Antibody edits at the beta sheet of an acylphosphatase

A phenylalanine sits exposed on a beta strand of Corynebacterium glutamicum acylphosphatase, an aromatic ring among largely polar neighbours. The surface around it is the target of the antibody Fv examined here. All structures and outcomes come from computational prediction and assessment of the interface, with nothing measured.

Target sequence: MEKVRLTAFVHGHVQGVGFRWWTTSQARELKLAGSASNLSDGRVCVVAEGPQTQCEELLRRLKENPSSYRRPGHVDTVIEQWGEPRDVEGFVER

Starting design: VH: EVQLVQSGAEVKKPGSSVKVSCKASGYTFDYAFISWVRQAPGQGLEWMGEIFPDIGLAYYAQKFQGRVTITADESTSTAYMELSSLRSEDTAVYYCARTGDDDRPSTYWGQGTLVTVSS VL: NFMLTQPHSVSESPGKTVTISCTRSSGSIGSSAVQWYQQRPGSAPTTVIYRDSDRSSGVPDRFSGSIDSSSNSASLTISGLKTEDEADYYCQSLDSSTQYGVFGGGTKLTVL

Co-folded model of the target and the binder:
């Protein structure tokens, strides 16, 4: 399977509610590398690298309303961009 | 600490282009938006666009679409804003700014670059 | 797209309190974080408030930010006014539909 890179900017009530920790847990379950970072303008930047099907599943979990994975907070909009992997290791909160 | 240092003032003729640089230090350049904001004499701040350097993803205000190009060079930690087809109303101070995050939550601003467009 | 409307100018005496409003024209003010910037004449802007109410490092606690859902506005409140507070103040909020970093029109604060 070919690796891909997902970059997703998540808008909503997603800071200070455990969203980055939840995203990290989901990404690790899916065996994805990358990170989740809070931006001071209210966006959360999620970067994920791995097989396309696993990155698509993470994106689906970020977008679905209501969440079937007990996602904290509330997601209004997710803007995603696909790209080439940079071969990062592990998934971390930033 | 985060620092953004911009290139020097420029005087340009109508119809030409200007490219302003913004060299960043004190943080991981790839993972913060760099935005460009201008301020015409006596006027307010006007958002032009931004870039996320990691993926080269740029967004532009519709007013500048087609005339502005925002780029980033990771190897030099430098963002660029190029504005083409200059007019006298493009005379302004141009600022770069870095979007904050949990490590460095404030927006950090460059010192500004005066671009004067005159015939 | 939305606009952020600020009063053109406000003035008050040293030691008093002013509030600068920032009213969002459409959609909820609470749907995105609000930043506040101070700009002294001839200088670049600096951040005073981020994430609605958090003070930037080095900003005195007499600066505070707040959100009012009923008026769909953000406010910057400056108590114990000093002459050094005389500046232009801008609010900014992200438009999630366009990705624009929308600025308010700016408010000139005069300390008489």
């Amino acid at each position: 399977m070919e690796k891909v890179r997902l970059t997703a900017f998540v808008h909503g009530h997603v800071q200070g509610v455990g969203f980055r920790w939840w995203t990290t847990s989901q990404a690790r379950e899916l065996k994805l590398a990358g990170s989740a970072s809070n931006l001071s303008d209210g966006r959360v930047c999620v970067v994920a690298e791995g097989p396309q099907t696993q990155c698509e599943e993470l994106l689906r979990r970020l977008k679905e309303n209501p969440s079937s994975y007990r996602r904290p907070g509330h997601v209004d909009t997710v803007i995603e961009q696909w790209g080439e992997p940079r071969d990062v290791e592990g998934f971390v909160e930033r | 600490e985060v620092q953004l240092v911009q290139s020097g003032a420029e005087v340009k003729k109508p119809g030409s282009s200007v490219k302003v640089s913004c060299k960043a230090s004190g943080y991981t350049f790839d993972y913060a938006f760099i935005s460009w904001v201008r301020q015409a004499p006596g006027q307010g701040l006007e958002w032009m666009g931004e870039i996320f350097p990691d993926i080269g993803l740029a967004y532009y205000a519709q007013k500048f679409q087609g005339r502005v190009t925002i780029t980033a060079d990771e190897s030099t930690s430098t963002a660029y804003m190029e504005l083409s087809s200059l007019r006298s109303e493009d005379t302004a101070v141009y600022y770069c700014a870095r979007t904050g995050d949990d490590d460095r939550p404030s927006t950090y601003w460059g010192q500004g670059t005066l671009v004067t467009v005159s015939s | 797209n939305f606009m952020l409307t600020q009063p053109h100018s406000v003035s008050e005496s040293p030691g008093k309190t002013v509030t600068i409003s920032c009213t969002r024209s459409s959609g909820s003010i609470g749907s995105s974080a609000v930043q506040w910037y101070q700009q002294r004449p001839g200088s670049a802007p600096t951040t005073v408030i981020y994430r609605d109410s958090d003070r930037s490092s080095g900003v005195p606690d007499r600066f505070s930010g707040s959100i009012d859902s009923s008026s769909n506005s953000a406010s910057l409140t400056i108590s114990g006014l000093k002459t050094e507070d005389e500046a232009d103040y801008y609010c900014q909020s992200l438009d999630s539909s366009t990705q624009y970093g929308v600025f308010g029109g700016g408010t000139k604060l005069t300390v008489l």

Binder residues carry H: or L: for the heavy or light chain and are numbered sequentially along each; target residues have no prefix. Each candidate is made from the parent, the best design so far, and compared with it.

In the starting model, H:Phe33, H:Phe52 and H:Leu57 surround that ring, Phe9. H:Asp54 forms salt bridges with Arg5 and Arg86, H:Glu50 with Arg43, and H:Asp102 with Arg20. CDR-H3 and the light chain meet the loop carrying Ser40 and Asp41.

What does H:F52L + H:D54W + L:L94E do? It makes a far poorer predicted binder. In the parent, H:Phe52 lies against Phe9 and Cys45, H:Asp54 pairs with arginines, and L:Leu94 touches His11 and Arg43. The candidate cannot be placed reliably on the target. Losing both a ring and a negative charge from CDR-H2 is a plausible cause, though no edit is isolated.

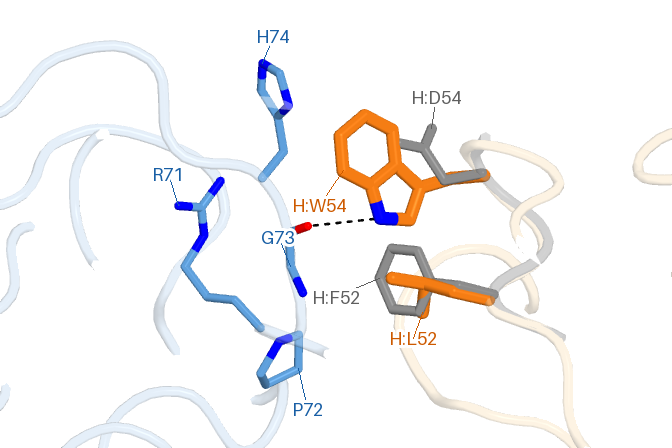
H:D54W and H:F52L near Arg71, Pro72 and His74, with the old binder laid onto the new pose, old side chains gray, new ones orange and target residues blue. The close-ups each come from a single predicted structure, whose polar contacts are dashed; the discussion ignores those that don't recur across predictions.

How does H:T99V + L:A33S + L:Q99P fare? Predicted affinity is lower. H:Val99 keeps the contact with Asp41, while L:Ser33 only grazes it. L:Pro99 rests on Ile79 but lacks glutamine's hydrogen-bonding groups. Elsewhere, hydrogen bonds from H:Tyr31 to Arg5 and H:Asp102 to Asn38 disappear, suggesting a wider shift in fit.

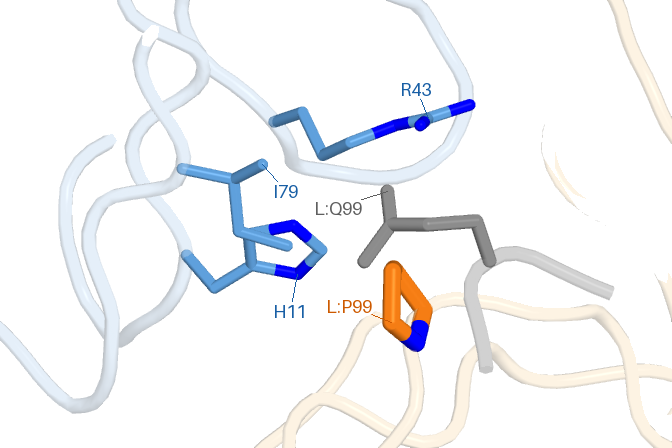
L:Q99P beside His11, Arg43 and Ile79.

What about H:T99V alone? It is predicted to be tolerated, with little change, and the parent stays. Valine has threonine's branched shape and meets Asp41 as before, so this CDR-H3 hydroxyl seems dispensable. The previous loss therefore probably involves the light-chain edits.

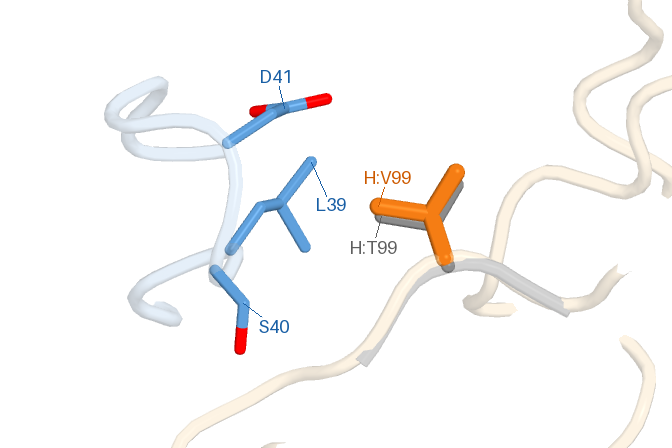
H:T99V beside Leu39, Ser40 and Asp41.

What follows from H:T28N + H:S106G + L:A33S? The modelled interface improves, and this candidate becomes the parent. H:Ser106 had no stable contact, whereas the backbone of H:Gly106 hydrogen-bonds to Ser40, replacing a bond from H:Pro105. Glycine's flexibility may help CDR-H3 settle there. H:Asn28 has no lasting contact, L:Ser33 eases away from Asp41, and H:Tyr59 gains a hydrogen bond to Gln81. The credit belongs to the set, but the presence of L:A33S here makes L:Q99P the likelier cause of the earlier loss.

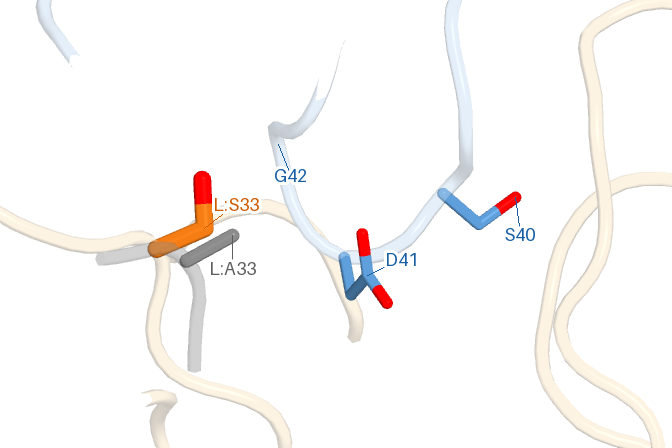
L:A33S beside Ser40, Asp41 and Gly42.

How does H:F33V + L:Q35L + L:Q99Y compare? It is predicted to bind far worse. H:Phe33 in CDR-H1 spans Phe9, Leu39 and Arg43, while the smaller valine reaches only Phe9. In this parent, L:Gln99 in CDR-L3 hydrogen-bonds to His11 and Arg43; tyrosine lies against His11, Thr77 and Ile79 without those bonds. L:Leu35 preserves the contact with Asp41. Either the lost coverage or the lost polar pairing could be responsible.

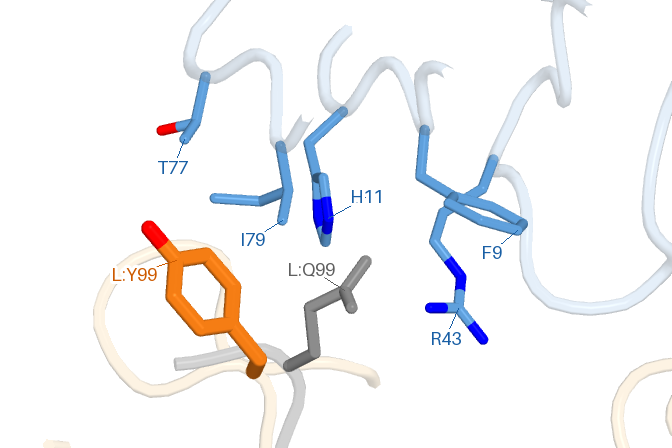
L:Q99Y among Phe9, His11, Arg43, Thr77 and Ile79.

What happens with H:F33Q + L:R51Q + L:L94Y? Predicted affinity is far lower. The edits remove the ring beside Phe9, the CDR-L2 arginine that bonds to Gln15 and leans on Ser40, and the leucine against Asp41 and Arg43. No dependable arrangement of the complex emerges, so the new contacts are unknown and the blame cannot be divided.

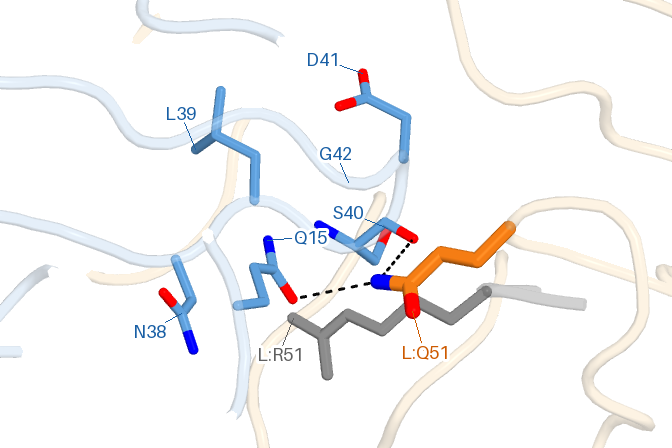
L:R51Q with Gln15 and the stretch from Asn38 to Gly42.

Does H:I55S change anything? Predicted binding is about the same, and the parent is kept. Isoleucine in CDR-H2 touches Thr7, Phe9 and Gln81, whereas serine gives up that packing and hydrogen-bonds to Gln81. H:Phe52 also reaches Thr7. The polar bond appears to make up for the smaller side chain.

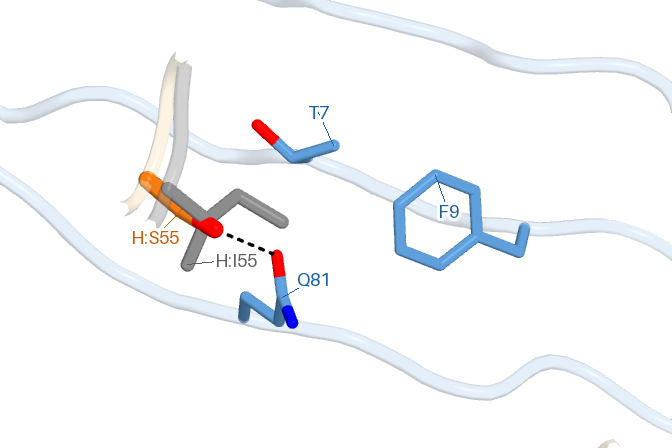
H:I55S beside Thr7, Phe9 and Gln81.

And H:A32S + H:I55T + H:T99V? This is a better predicted binder, and all three edits are carried forward. H:Thr55 hydrogen-bonds to Gln81 as serine did, while also fitting against Thr7 and Gln81. A hydroxyl with a methyl beside it may suit this partly polar patch. H:Ser32 has no stable contact, H:Val99 stays on Asp41, and the H:Gly100 backbone gains a bond to Ser40. Threonine is an appealing explanation, but it is not tested alone.

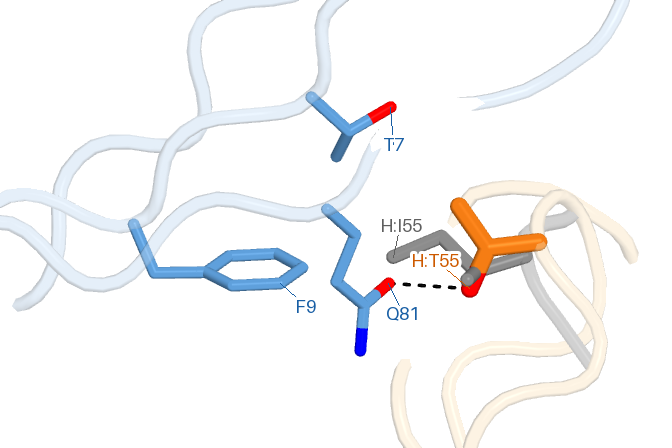
H:I55T beside Thr7, Phe9 and Gln81.

What is the effect of H:L57M + H:G106Y + L:S96V? The modelled interface deteriorates sharply. H:Met57 and L:Val96 keep their predecessors' contacts with Gln81 and His11, respectively. H:Tyr106, however, loses the backbone bond to Ser40, and H:Thr55 loses its Thr7 contact and Gln81 bond. A large ring may fit poorly beside the Ser40 loop, although the other edits could contribute.

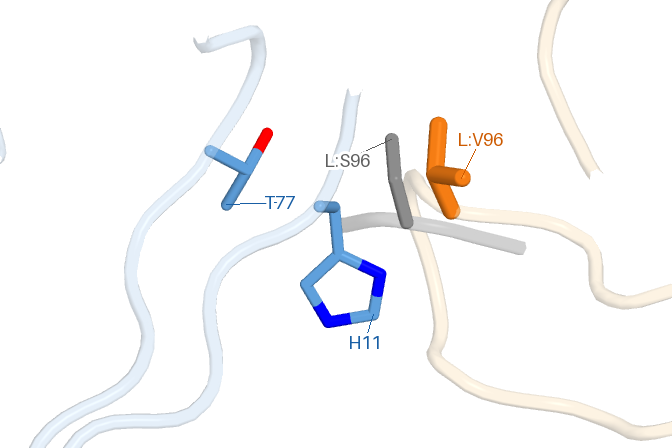
L:S96V beside His11 and Thr77.

Where does H:Y31M + H:F52I + H:D54Y lead? The combination is predicted to be damaging. H:Met31 lacks tyrosine's hydrogen bond to Arg5, and H:Ile52 keeps Phe9 but lets go of Thr7 and Cys45. H:Tyr54 still touches Arg5 and hydrogen-bonds to Arg86, yet a neutral ring cannot form aspartate's salt bridges. Reduced packing and lost charge pairing may both matter.

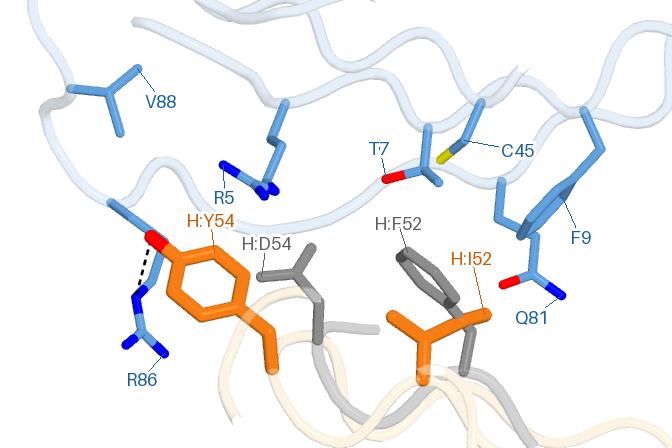
H:D54Y and H:F52I with Arg5, Thr7, Phe9, Cys45 and Arg86.

How does H:D30S + H:R104L + L:Y100Q turn out? It is a poorer predicted binder. H:Ser30 gives up a salt bridge to Arg86, and the bond from H:Thr55 to Gln81 also goes. The other edited positions make no persistent target contact before or after. They might support the CDR3 loops from within, but the contacts cannot establish that.

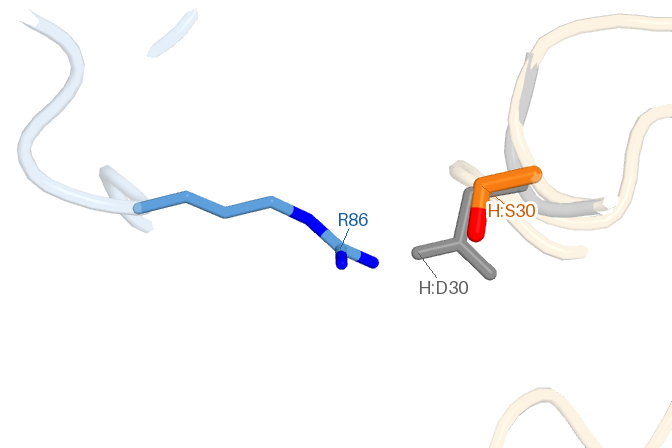
H:D30S beside Arg86.

What does adding a hydroxyl through H:F52Y do? The candidate is predicted to bind worse. Tyrosine touches Thr7, Phe9 and Cys45 just as phenylalanine does, but H:Thr55 and H:Tyr59 both lose their hydrogen bonds to Gln81. The hydroxyl may be awkward to accommodate against the sheet, disturbing its neighbours. Since this edit stands alone, the preference for phenylalanine over tyrosine is clear.

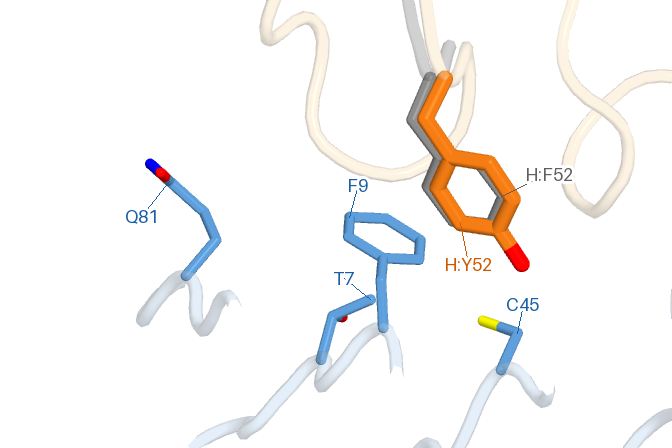
H:F52Y among Thr7, Phe9, Cys45 and Gln81.

How about H:L57V? Predicted affinity is slightly higher, and the candidate becomes the parent. Valine touches Gln81 as leucine did, while H:Thr55 and H:Tyr59 actually lose some contact with that residue. A shorter side chain seems sufficient here, but the contacts do not explain the small gain.

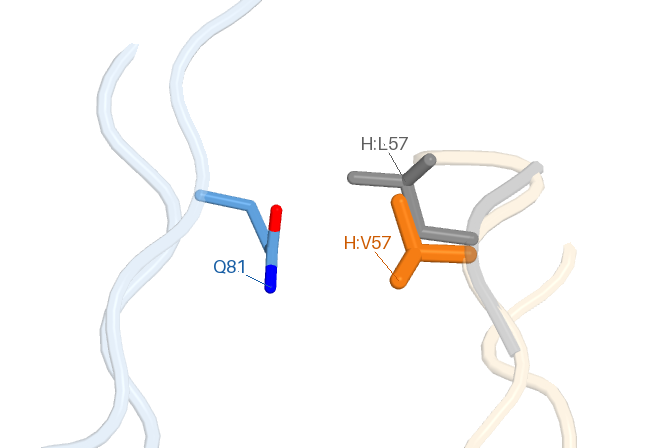
H:L57V beside Gln81.

What comes of H:F52I + H:D54E + H:G100F? It is predicted to be severely damaging. The parent uses H:Phe52 against the sheet, H:Asp54 against Arg5 and Arg86, and the H:Gly100 backbone to bond with Ser40. Glutamate keeps the charge but extends its reach, and phenylalanine could obstruct glycine's close approach. These remain guesses, because the model finds no trustworthy placement for the candidate.

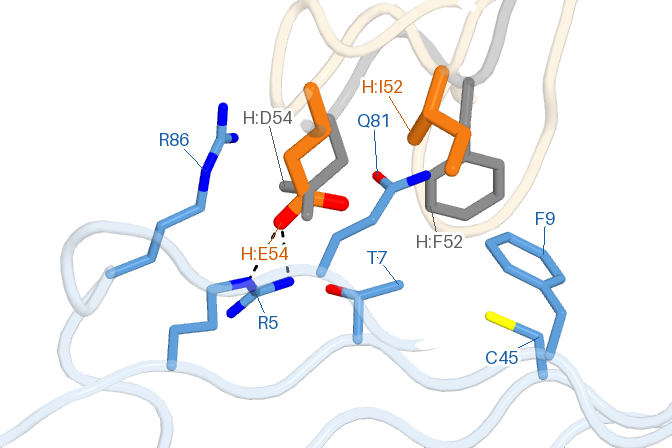
H:D54E and H:F52I with Arg5, Thr7, Phe9, Cys45 and Arg86.

How does the design respond to H:F33M + H:T55H + L:Y50S? The modelled interface holds about level, and the parent remains. H:Met33 loses Leu39 but reaches both Phe9 and Arg43, which suggests that a long hydrophobic chain can stand in for the ring. H:His55 keeps Thr7 and adds Gln81. In the framework, L:Ser50 only brushes Ser40, where tyrosine made fuller contact. Gains and losses may cancel.

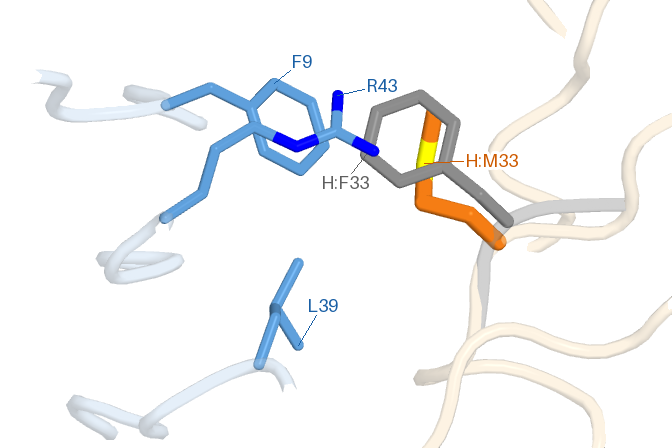
H:F33M beside Phe9, Leu39 and Arg43.

What of H:D30S + H:G106I + L:D52N? The set is predicted to be tolerated, without a gain, and is not kept. H:Asp30 hardly reaches Arg86 in this parent, so serine has little to lose, and L:Asn52, like the aspartate, has no stable contact. H:Ile106 loses the backbone bond to Ser40, but H:Asp101 forms one, perhaps compensating. Glycine is thus not indispensable at this position.

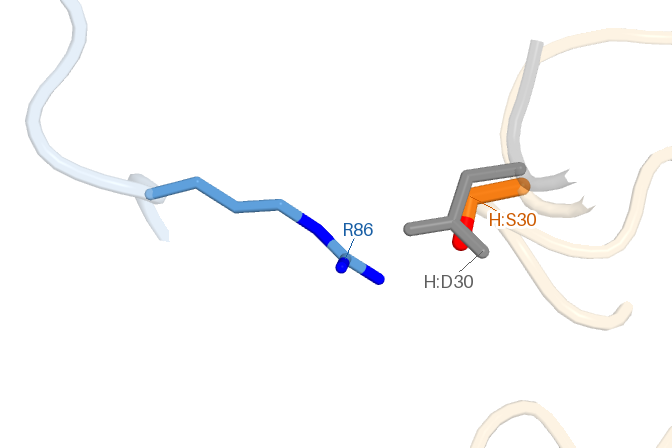
H:D30S shown with Arg86.

What results from H:V99I + L:L94I + L:Q99E? Predicted affinity is lower. H:Ile99 still meets Asp41, while L:Ile94 keeps Asp41 but loses Arg43. L:Glu99 forms a salt bridge with Arg43 and retains the His11 bond, yet no longer touches Phe9. The new charge pair may not repay the lost packing and the cost of stripping water from a carboxylate.

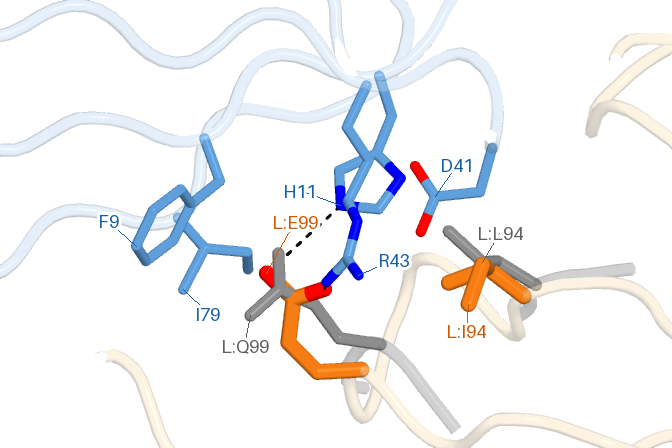
L:Q99E and L:L94I with Phe9, His11, Asp41, Arg43 and Ile79.

The best design overall carries H:T28N + H:A32S + H:I55T + H:L57V + H:T99V + H:S106G + L:A33S. It is a far better predicted binder than the start, and its interface is modelled with confidence.

Final design: VH: EVQLVQSGAEVKKPGSSVKVSCKASGYNFDYSFISWVRQAPGQGLEWMGEIFPDTGVAYYAQKFQGRVTITADESTSTAYMELSSLRSEDTAVYYCARVGDDDRPGTYWGQGTLVTVSS VL: NFMLTQPHSVSESPGKTVTISCTRSSGSIGSSSVQWYQQRPGSAPTTVIYRDSDRSSGVPDRFSGSIDSSSNSASLTISGLKTEDEADYYCQSLDSSTQYGVFGGGTKLTVL

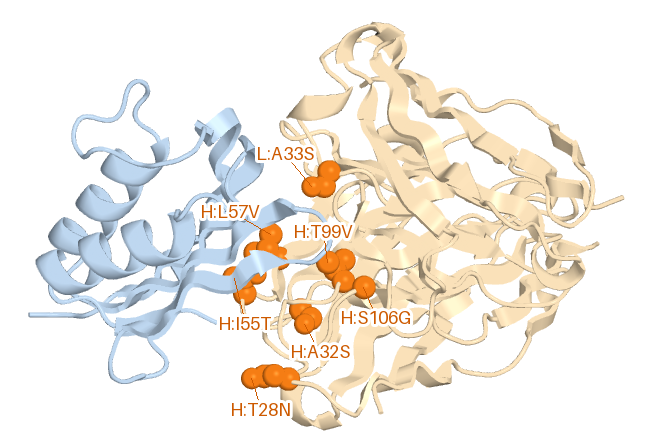
The whole final complex, with the target pale blue, the binder pale orange and side chains that differ from the start as orange spheres.

For this target, the predictions favor hydrophobic cover over Phe9, with acidic residues facing the surrounding arginines. H:Phe52 and H:Phe33 supply the cover, and methionine can replace the latter in one combination. H:Asp54 pairs with Arg5 and Arg86, and every candidate altering it does worse, though always alongside an edit of H:Phe52. H:Glu50, H:Glu74 and H:Asp102 pair with Arg43, Arg86 and Arg20, respectively, but are never varied.

Around that centre, the models favor a close CDR-H3 backbone approach to Ser40, provided here by H:Gly100 and H:Gly106. They also favor keeping L:Arg51 by Gln15, L:Leu94 against Asp41 and Arg43, and the neutral amide of L:Gln99 bonded to His11 and Arg43. Compact H:Thr55 and H:Val57 suit the more permissive patch by Thr7 and Gln81.

The clearest thing to avoid is tyrosine in place of H:Phe52. With less certainty, because the edits come in groups, the predictions also discourage aliphatic replacements for that ring, small or polar replacements for H:Phe33, and aromatic bulk in place of either CDR-H3 glycine.